Designing a nanobody against an IrrE N-terminal-like domain protein

The target is an IrrE N-terminal-like domain-containing protein from Micrococcales. The binding site is a largely nonpolar surface formed by helices, strands and adjoining loops.

Target sequence: MVDYAEGEGLLIASRSIGRHHGRYLHNKNLIILSNRITGPQAISVLAHELGHWHYGDADLEGIHTRDVEERAWRWAARLLVGPDQYAAAEHAVGPHLGAIARELGVTRQLIEAWSPHAVPHTTWRAA

The binder is a 113-residue nanobody, starting from this sequence: DVQLVESGGGLVQPGGSLRLSCAASESISSWGLIAWYRQGPGEQRELVAVISGIGNTYYADSVKGRFTISRDNAKNMVYLLMSNLRPEDTAVYYCNRLGGGPWGQGTQVTVSS

Folding the sequences together gives this model.
Amino acid sequence: MVDYAEGEGLLIASRSIGRHHGRYLHNKNLIILSNRITGPQAISVLAHELGHWHYGDADLEGIHTRDVEERAWRWAARLLVGPDQYAAAEHAVGPHLGAIARELGVTRQLIEAWSPHAVPHTTWRAA
Amino acid sequence: DVQLVESGGGLVQPGGSLRLSCAASESISSWGLIAWYRQGPGEQRELVAVISGIGNTYYADSVKGRFTISRDNAKNMVYLLMSNLRPEDTAVYYCNRLGGGPWGQGTQVTVSS
């Protein structure tokens, strides 16, 4: 039996990856997070790469299509932000997406992918 | 700087249950994603379960339906309830922020007849 019996283990590493914030290497079952990003960026990018892992997104020379990227961002948004939390943030800081993202501790890009009609996950399963 | 203390491990028969606890030396209320990992003999550390700040959870396929992650921000505690344990669940279990820094010592879970 190999180290990752049945290929079920996900590895997460932090290292320098130039200008990139994160990568998912499908054939290695590995997420690499940049060691240069901070709090909201790190959480948002990590959730995004976890979305790629969830969907099994194969990397075509390190590039995913726009649709694949958007799907991963929507998945990350559903993991990190619920409707009640979004509404409370909007009430506290107004409707500007940057301000909402800062209030919720995530990136604007993640908030842009958020769907106000999505039901929060009660357990982790891709919808 | 942050200290993590995992506990609750032990020797258990197949089909048994354990509840693991993780105490953090600082408030976890601002931690966005918290995870349990495990490392079996001769293996790399692998992700087992994730919980977000809003309580959404993720589980590795190998443990889905058997393990439950939870967090208690008021007590700075993270838990992993493990049921229907199997020999392949034998490992040292760790908690941390997903993608986080220093690891605790972990807690050993051994599932053996």
């Amino acid at each position: 039996m190999v180290d990752y019996a049945e290929g079920e283990g996900l590895l997460i590493a932090s290292r320098s990856i130039g200008r990139h914030h994160g990568r998912y290497l499908h054939n290695k079952n590995l997420i690499i997070l940049s060691n240069r990003i901070t709090g909201p960026q790190a959480i948002s990018v990590l959730a995004h790469e976890l979305g790629h892992w969830h969907y099994g997104d194969a990397d075509l020379e390190g590039i995913h299509t726009r649709d694949v990227e958007e799907r991963a961002w929507r998945w990350a948004a559903r993991l990190l932000v619920g409707p009640d939390q979004y509404a409370a943030a909007e009430h506290a800081v107004g409707p500007h997406l940057g301000a909402i993202a800062r209030e919720l501790g995530v990136t604007r890009q993640l908030i842009e992918a958020w769907s106000p009609h999505a039901v929060p996950h009660t357990t982790w399963r891709a919808a | 700087d942050v200290q993590l203390v995992e506990s609750g491990g032990g020797l258990v028969q197949p089909g048994g249950s354990l509840r693991l606890s993780c105490a953090a030396s600082e408030s976890i209320s601002s931690w966005g994603l918290i995870a349990w990992y495990r490392q079996g003999p001769g293996e790399q550390r692998e992700l087992v379960a994730v919980i977000s700040g809003i309580g959404n959870t993720y589980y590795a396929d190998s443990v889905k339906g058997r393990f439950t992650i939870s967090r208690d921000n008021a007590k700075n505690m993270v838990y992993l309830l493990m049921s229907n344990l199997r020999p392949e669940d034998t490992a040292v279990y760790y908690c941390n922020r997903l993608g986080g820094g220093p690891w605790g010592q972990g807690t050993q879970v051994t599932v053996s007849s």

All structures and binding effects described here are computed, and none has been measured. Residues are numbered sequentially along each chain, without an antibody numbering scheme. Each step makes one or more replacements in the binder and compares the result with the current lead, the best design up to that point.

1. How does V50L affect the modelled bound state? It is destabilised, and the starting design remains the current lead. Binder V50, in CDR2, has no steady target contact, and the leucine variant cannot be placed confidently on the target. No lost contact explains this, but the larger side chain may disturb the nanobody's own packing.

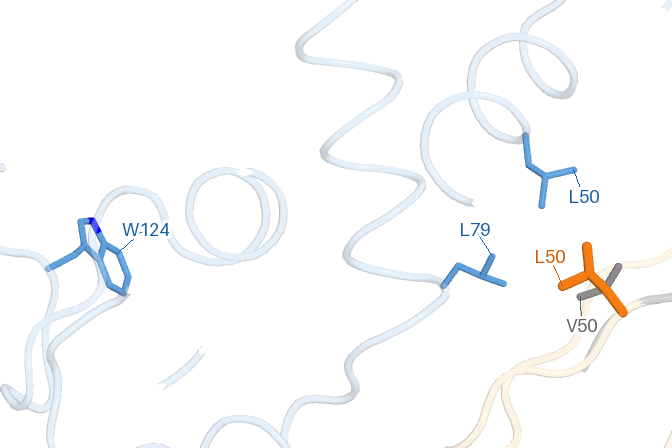
V50L is shown near target L50, L79 and W124, with the old side chain gray, the new one orange and target residues blue. Dashes in these pictures mark polar contacts in a single prediction; the text counts only contacts that most of the models share.

2. Does N56K confer improved recognition of the target? No, predicted recognition worsens sharply. Binder N56, in CDR2, hydrogen-bonds to the backbone of target R78 and rests against target L79. With lysine, no reliable binding arrangement emerges. A long, positively charged side chain may be a poor substitute for a compact amide beside an arginine.

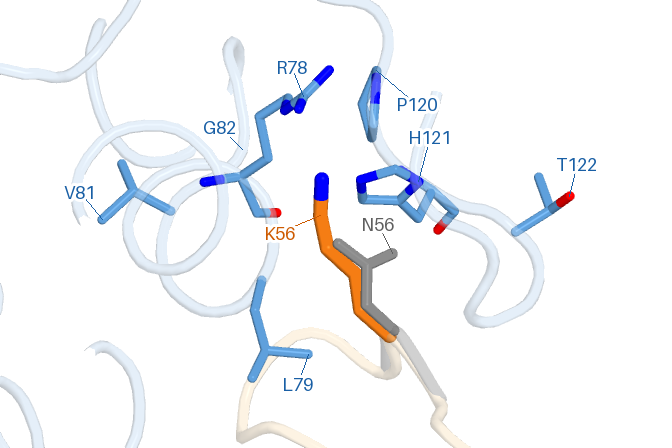
N56K is overlaid on the earlier design's pose, near target R78, L79 and V81.

3. Do Y58F and G99L together improve affinity? Yes, predicted affinity improves, and both are carried forward. In CDR2, binder Y58 touches target W53, while phenylalanine also reaches target H54 and W75. In CDR3, binder G99 only grazes target I12 and L46, whereas leucine packs against both, plus target A13 and L33. Added nonpolar contact plausibly helps, though neither replacement can be credited separately.

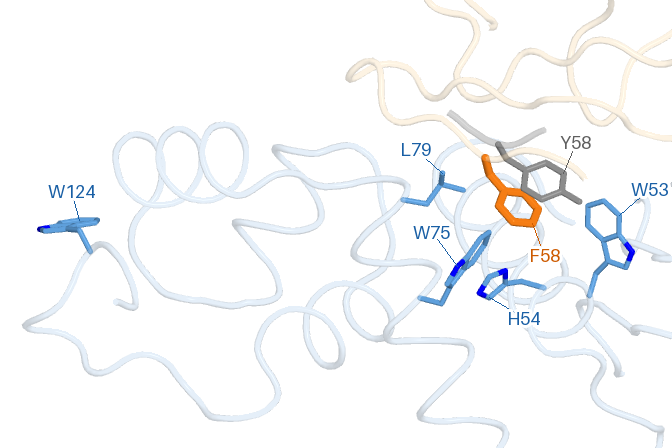
Y58F is shown with target W53, H54 and W75.

4. What change in predicted affinity results from L98G? It falls steeply. Binder L98, in CDR3, lies against target I12, L46 and L50, and the glycine variant has no dependable pose. Removing the side chain probably leaves this hydrophobic patch uncovered, and glycine may also loosen the loop.

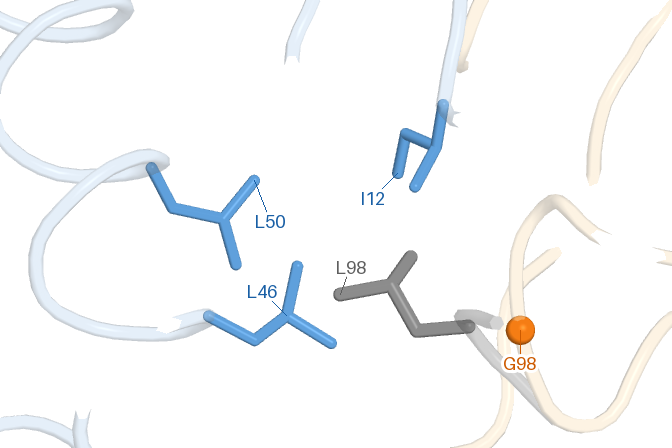
L98G is overlaid on the earlier design's pose, beside target I12, L46 and L50.

5. Is F58V a gain, a loss or a wash? It is a predicted gain, and the variant becomes the current lead. Valine keeps the contacts that binder F58 makes with target W53 and W75, but gives up target H54. The contacts alone do not explain the improvement, although a compact nonpolar group may fit more comfortably against the tryptophans.

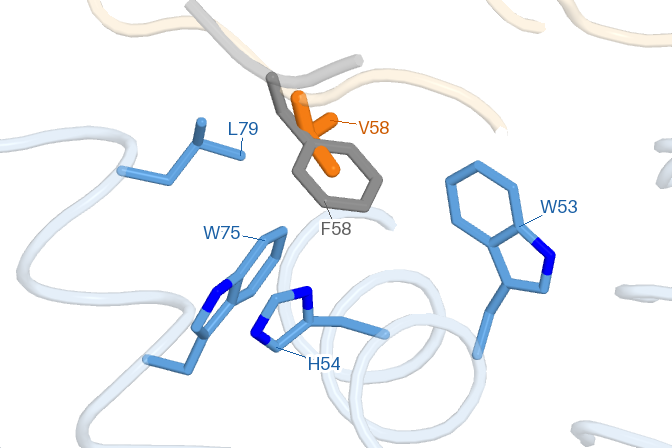
F58V is shown with target W53, H54, W75 and L79.

6. What impact do L33I and S52G have on the bound state? It is predicted to be strongly destabilised. Binder L33, in CDR1, nestles against target I43, L46, L79 and L80, while binder S52, in CDR2, touches target L79 and hydrogen-bonds to its backbone. The variant's placement is uncertain. Isoleucine branches closer to the backbone and glycine lacks the hydroxyl, so either could be responsible.

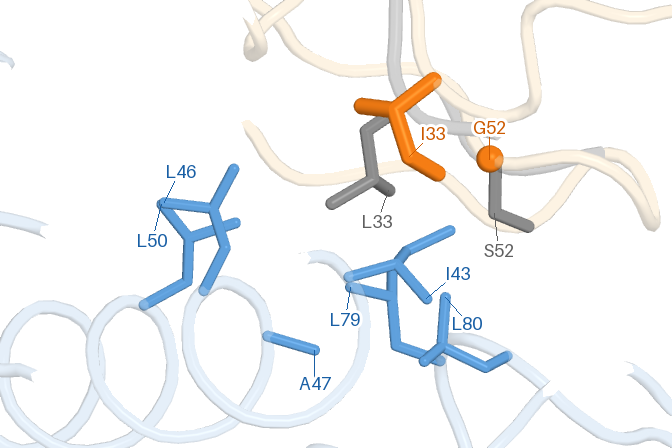
L33I and S52G are overlaid on the earlier design's pose, near target I43, L46, L79 and L80.

7. Does I54L improve recognition of the target? No, modelled recognition is far worse. Binder I54, in CDR2, contacts target L80, V81 and Q85, but leucine retains only V81. The side chains are equal in size and similarly hydrophobic, which suggests that isoleucine's branching is what suits this surface.

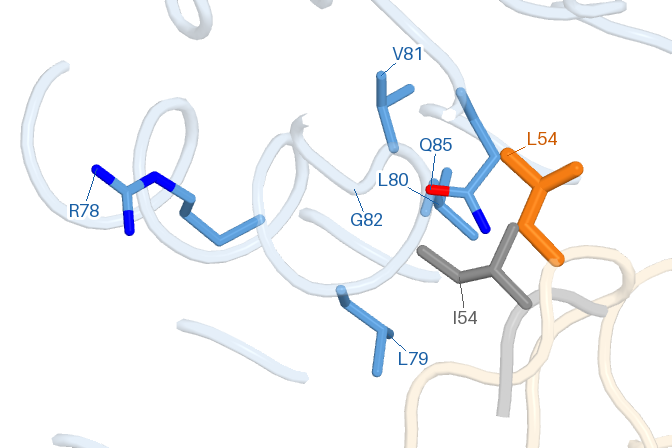
I54L is shown with target L80, V81 and Q85.

8. Does S52N raise this binder's affinity? No, predicted affinity drops heavily. The variant yields no trustworthy pose, so nothing shows asparagine taking over serine's hydrogen bond to the target L79 backbone. An amide can donate such a bond, but its extra bulk probably fits poorly so close to the target's main chain.

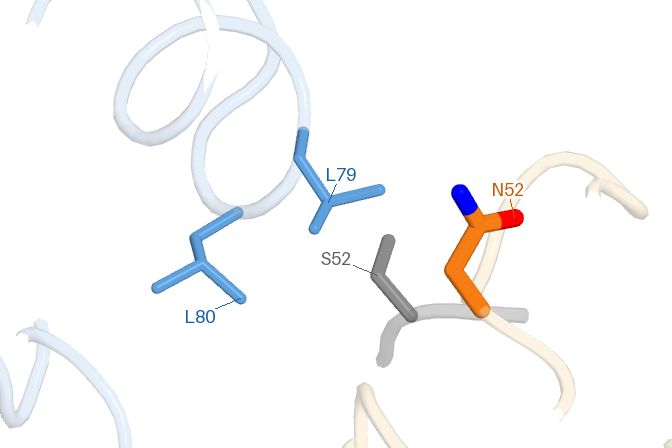
S52N is shown beside target L79 and L80.

9. How does predicted affinity respond to N56Q? It holds about steady, and the current lead is kept. Glutamine still touches target L79 but loses the hydrogen bond to the target R78 backbone, while binder I54 gains contact with target L79. The bond thus appears dispensable here, perhaps because the new packing compensates.

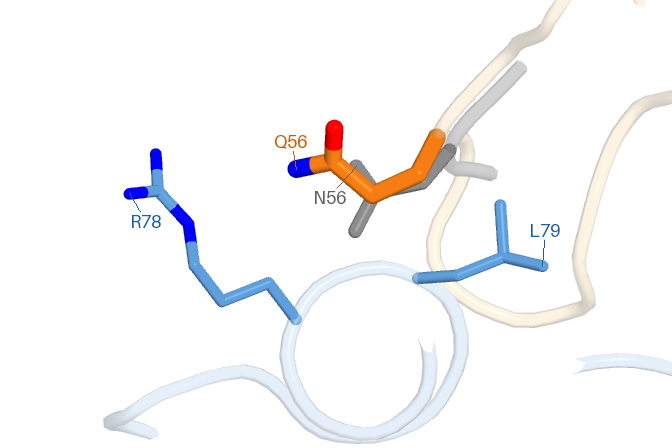
N56Q is shown beside target R78 and L79.

10. Is L33M a gain, a loss or a wash? It is a large predicted loss. Methionine preserves leucine's contacts with target I43, L46 and L80, but not with target L79. Being hydrophobic is apparently not enough, and a flexible, unbranched chain may fill this space less well.

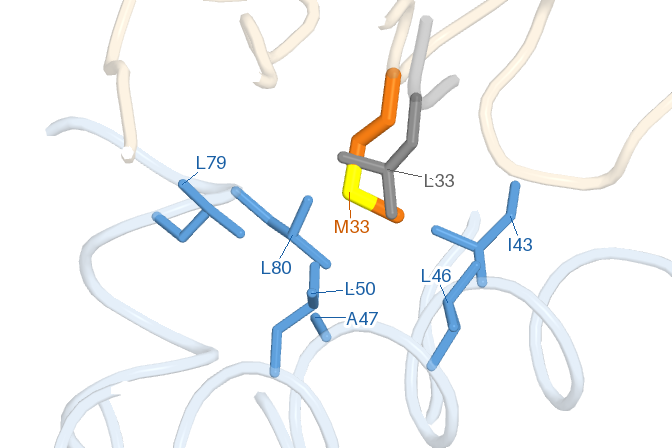
L33M is shown among target I43, L46, L79 and L80.

11. How would you characterise the effect of V50A on the bound state? The modelled complex is severely destabilised, with no convincing pose, even though binder V50 makes no consistent target contact. Since both a larger and a smaller side chain fare worse, valine may be the size needed to support neighbouring binder residues.

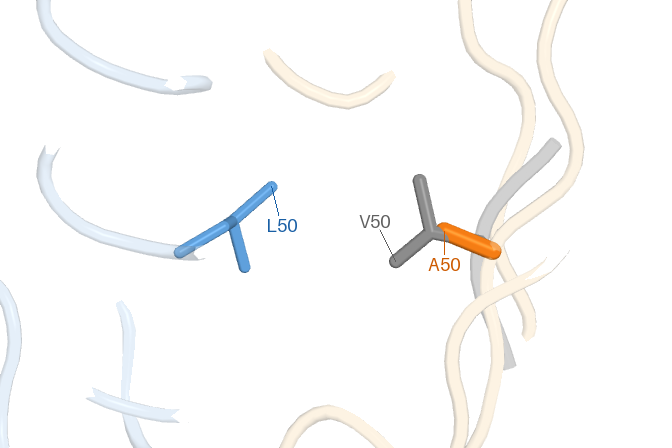
V50A is shown near target L50.

12. Does G101E confer better recognition? Yes, predicted recognition improves, and the replacement joins the current lead. Neither glycine nor glutamate at this CDR3 position touches the target steadily, so contacts do not account for the result. Reduced loop flexibility or the added negative charge might contribute.

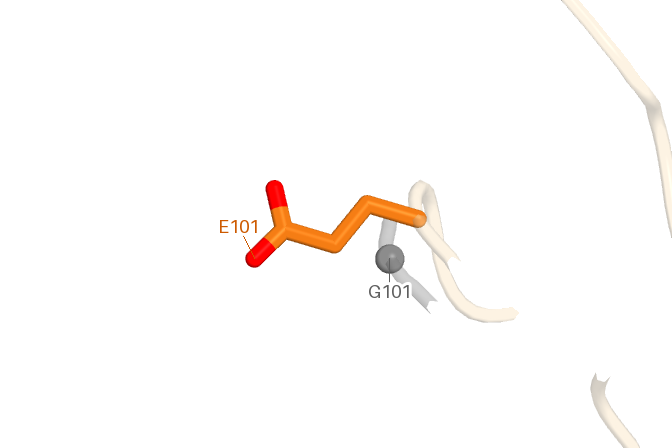
G101E is shown with no target residue close enough to be drawn.

13. Do S52D and T57N together improve affinity? No, predicted affinity drops sharply, and the variant cannot be positioned with confidence. Binder T57, in CDR2, has no regular target contact to lose. At binder position 52, aspartate is larger than serine and normally cannot donate a hydrogen bond to the target L79 backbone. That makes it a plausible cause, though T57N may contribute.

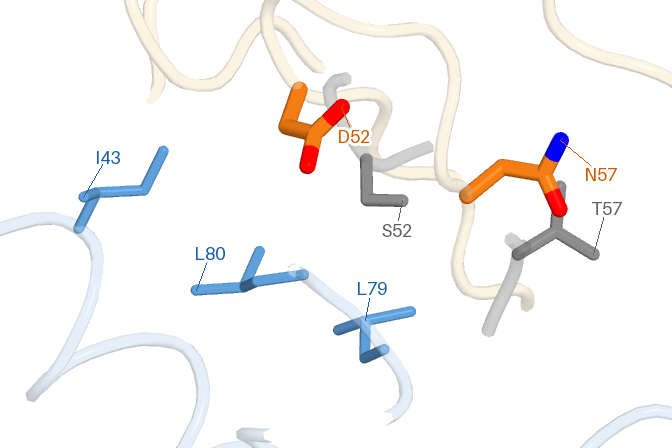
S52D and T57N are shown with target I43, L79 and L80.

14. What happens to predicted affinity with L33Y? It falls a long way. In the current lead, binder L33 contacts target I43, L79 and L80. Tyrosine keeps I43 and L80 and reaches target L46 but loses L79, while binder L47 loses contact with target W53. The bulky ring may shift the interface. Like methionine, it misses target L79, again suggesting that leucine's shape matters.

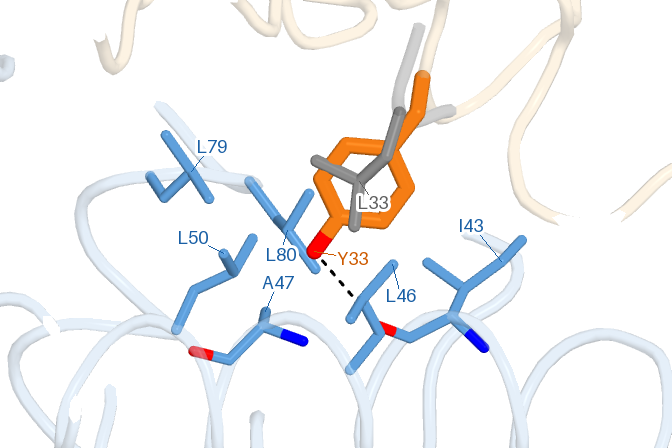
L33Y is shown among target I43, L46, L79 and L80.

15. Is the pairing of N56D and L99M a gain, a loss or a wash? The prediction is a heavy loss. Aspartate at binder position 56 gives up the backbone hydrogen bond and only brushes target R78, L79 and T122. Binder L99 covers target I12, A13, S14, L33 and L46, whereas methionine keeps only I12 and S14. Contact thins in both regions, so the blame cannot be apportioned.

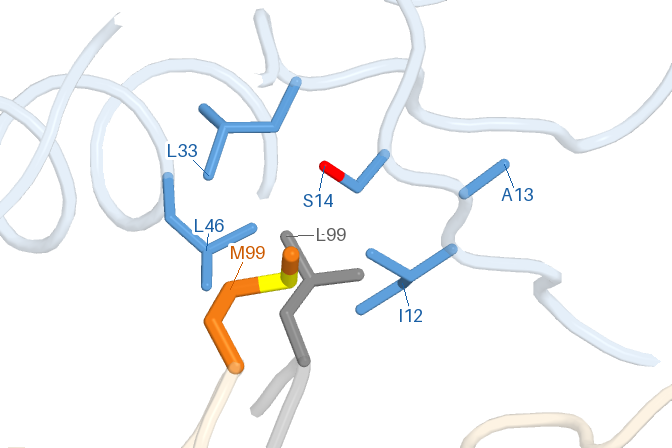
L99M is shown with target I12, A13, S14, L33 and L46.

16. How do I54N and T57F affect the bound state? It is predicted to be destabilised. Asparagine trades binder I54's packing against target L80, V81 and Q85 for hydrogen bonds to Q85 and the L80 backbone. Phenylalanine at binder position 57 skims target L79 and A127, where threonine had no steady contact. The new bonds may not repay the lost packing, but the two replacements cannot be judged separately.

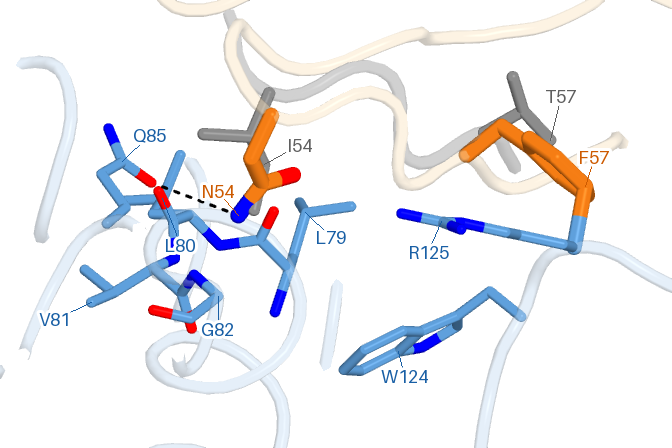
I54N and T57F are shown with target L79, L80, V81 and Q85.

17. Do S52Y and I54M improve recognition of the target? No, predicted recognition worsens greatly, and no credible pose is found. Tyrosine puts a large ring where serine bonds to the target L79 backbone, and methionine removes the branching that lies against target L80, V81 and Q85. Either could spoil the fit of CDR2.

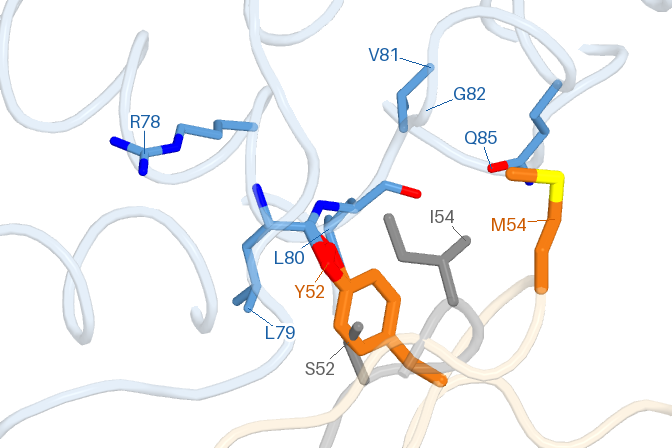
S52Y and I54M are shown with target L79, L80, V81 and Q85.

18. Do L98P and L99R improve this binder's affinity? No, predicted affinity drops steeply, and the binding arrangement becomes uncertain. Both binder leucines contact target I12 and L46, and L99 also covers target A13, S14 and L33. Proline could distort CDR3, while arginine brings charge to a mostly nonpolar patch. Their separate effects are unknown.

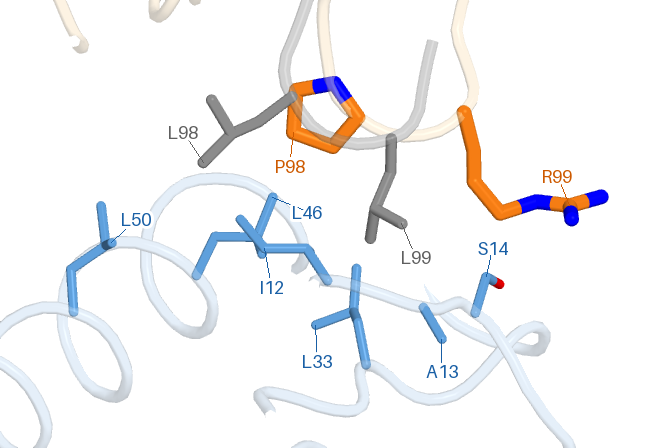
L98P and L99R are overlaid on the earlier design's pose, near target I12, A13, S14, L33 and L46.

The best design overall is the lead from step 12. It carries Y58V, G99L and G101E, has a confidently modelled interface, and is predicted to bind far better than the starting design.

Final sequence: DVQLVESGGGLVQPGGSLRLSCAASESISSWGLIAWYRQGPGEQRELVAVISGIGNTVYADSVKGRFTISRDNAKNMVYLLMSNLRPEDTAVYYCNRLLGEPWGQGTQVTVSS

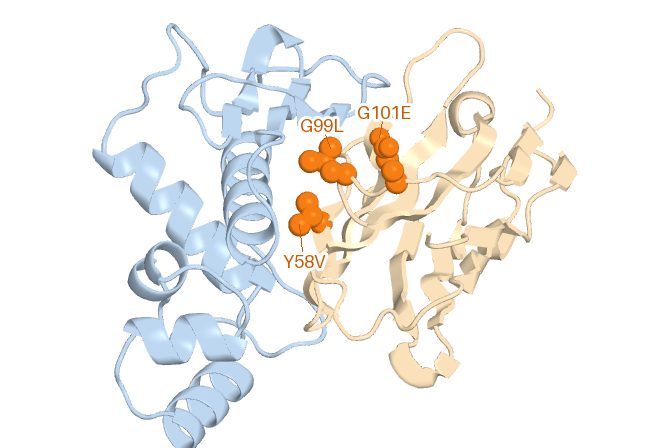
The final complex is shown with the target pale blue, the binder pale orange and the side chains that differ from the start as orange spheres.

The predictions favor a binder that covers this target's nonpolar surface with closely fitting aliphatic side chains. That means leucine at binder position 33 against target I43, L79 and L80, isoleucine at 54 against target L80, V81 and Q85, and valine at 58 against target W53 and W75. Leucines at binder positions 98 and 99 cover the patch around target I12 and L46.

Among polar contacts, the predictions favor a small serine at binder position 52, bonded to the target L79 backbone, and a neutral amide at 56. Binder V50 and E101 are preferred despite lacking steady target contact. The framework also contributes, though no step varies these residues: binder Q44 touches target L11, binder E46 bonds to the target G9 backbone, and binder L47 pairs backbones with target L10 while packing against target I12 and W53.

The models argue against resizing binder position 50, enlarging 52, placing lysine at 56 or stripping the side chain from 98. They also discourage treating hydrophobic residues as interchangeable at 33 and 54, where even a similar side chain can bring a large predicted loss.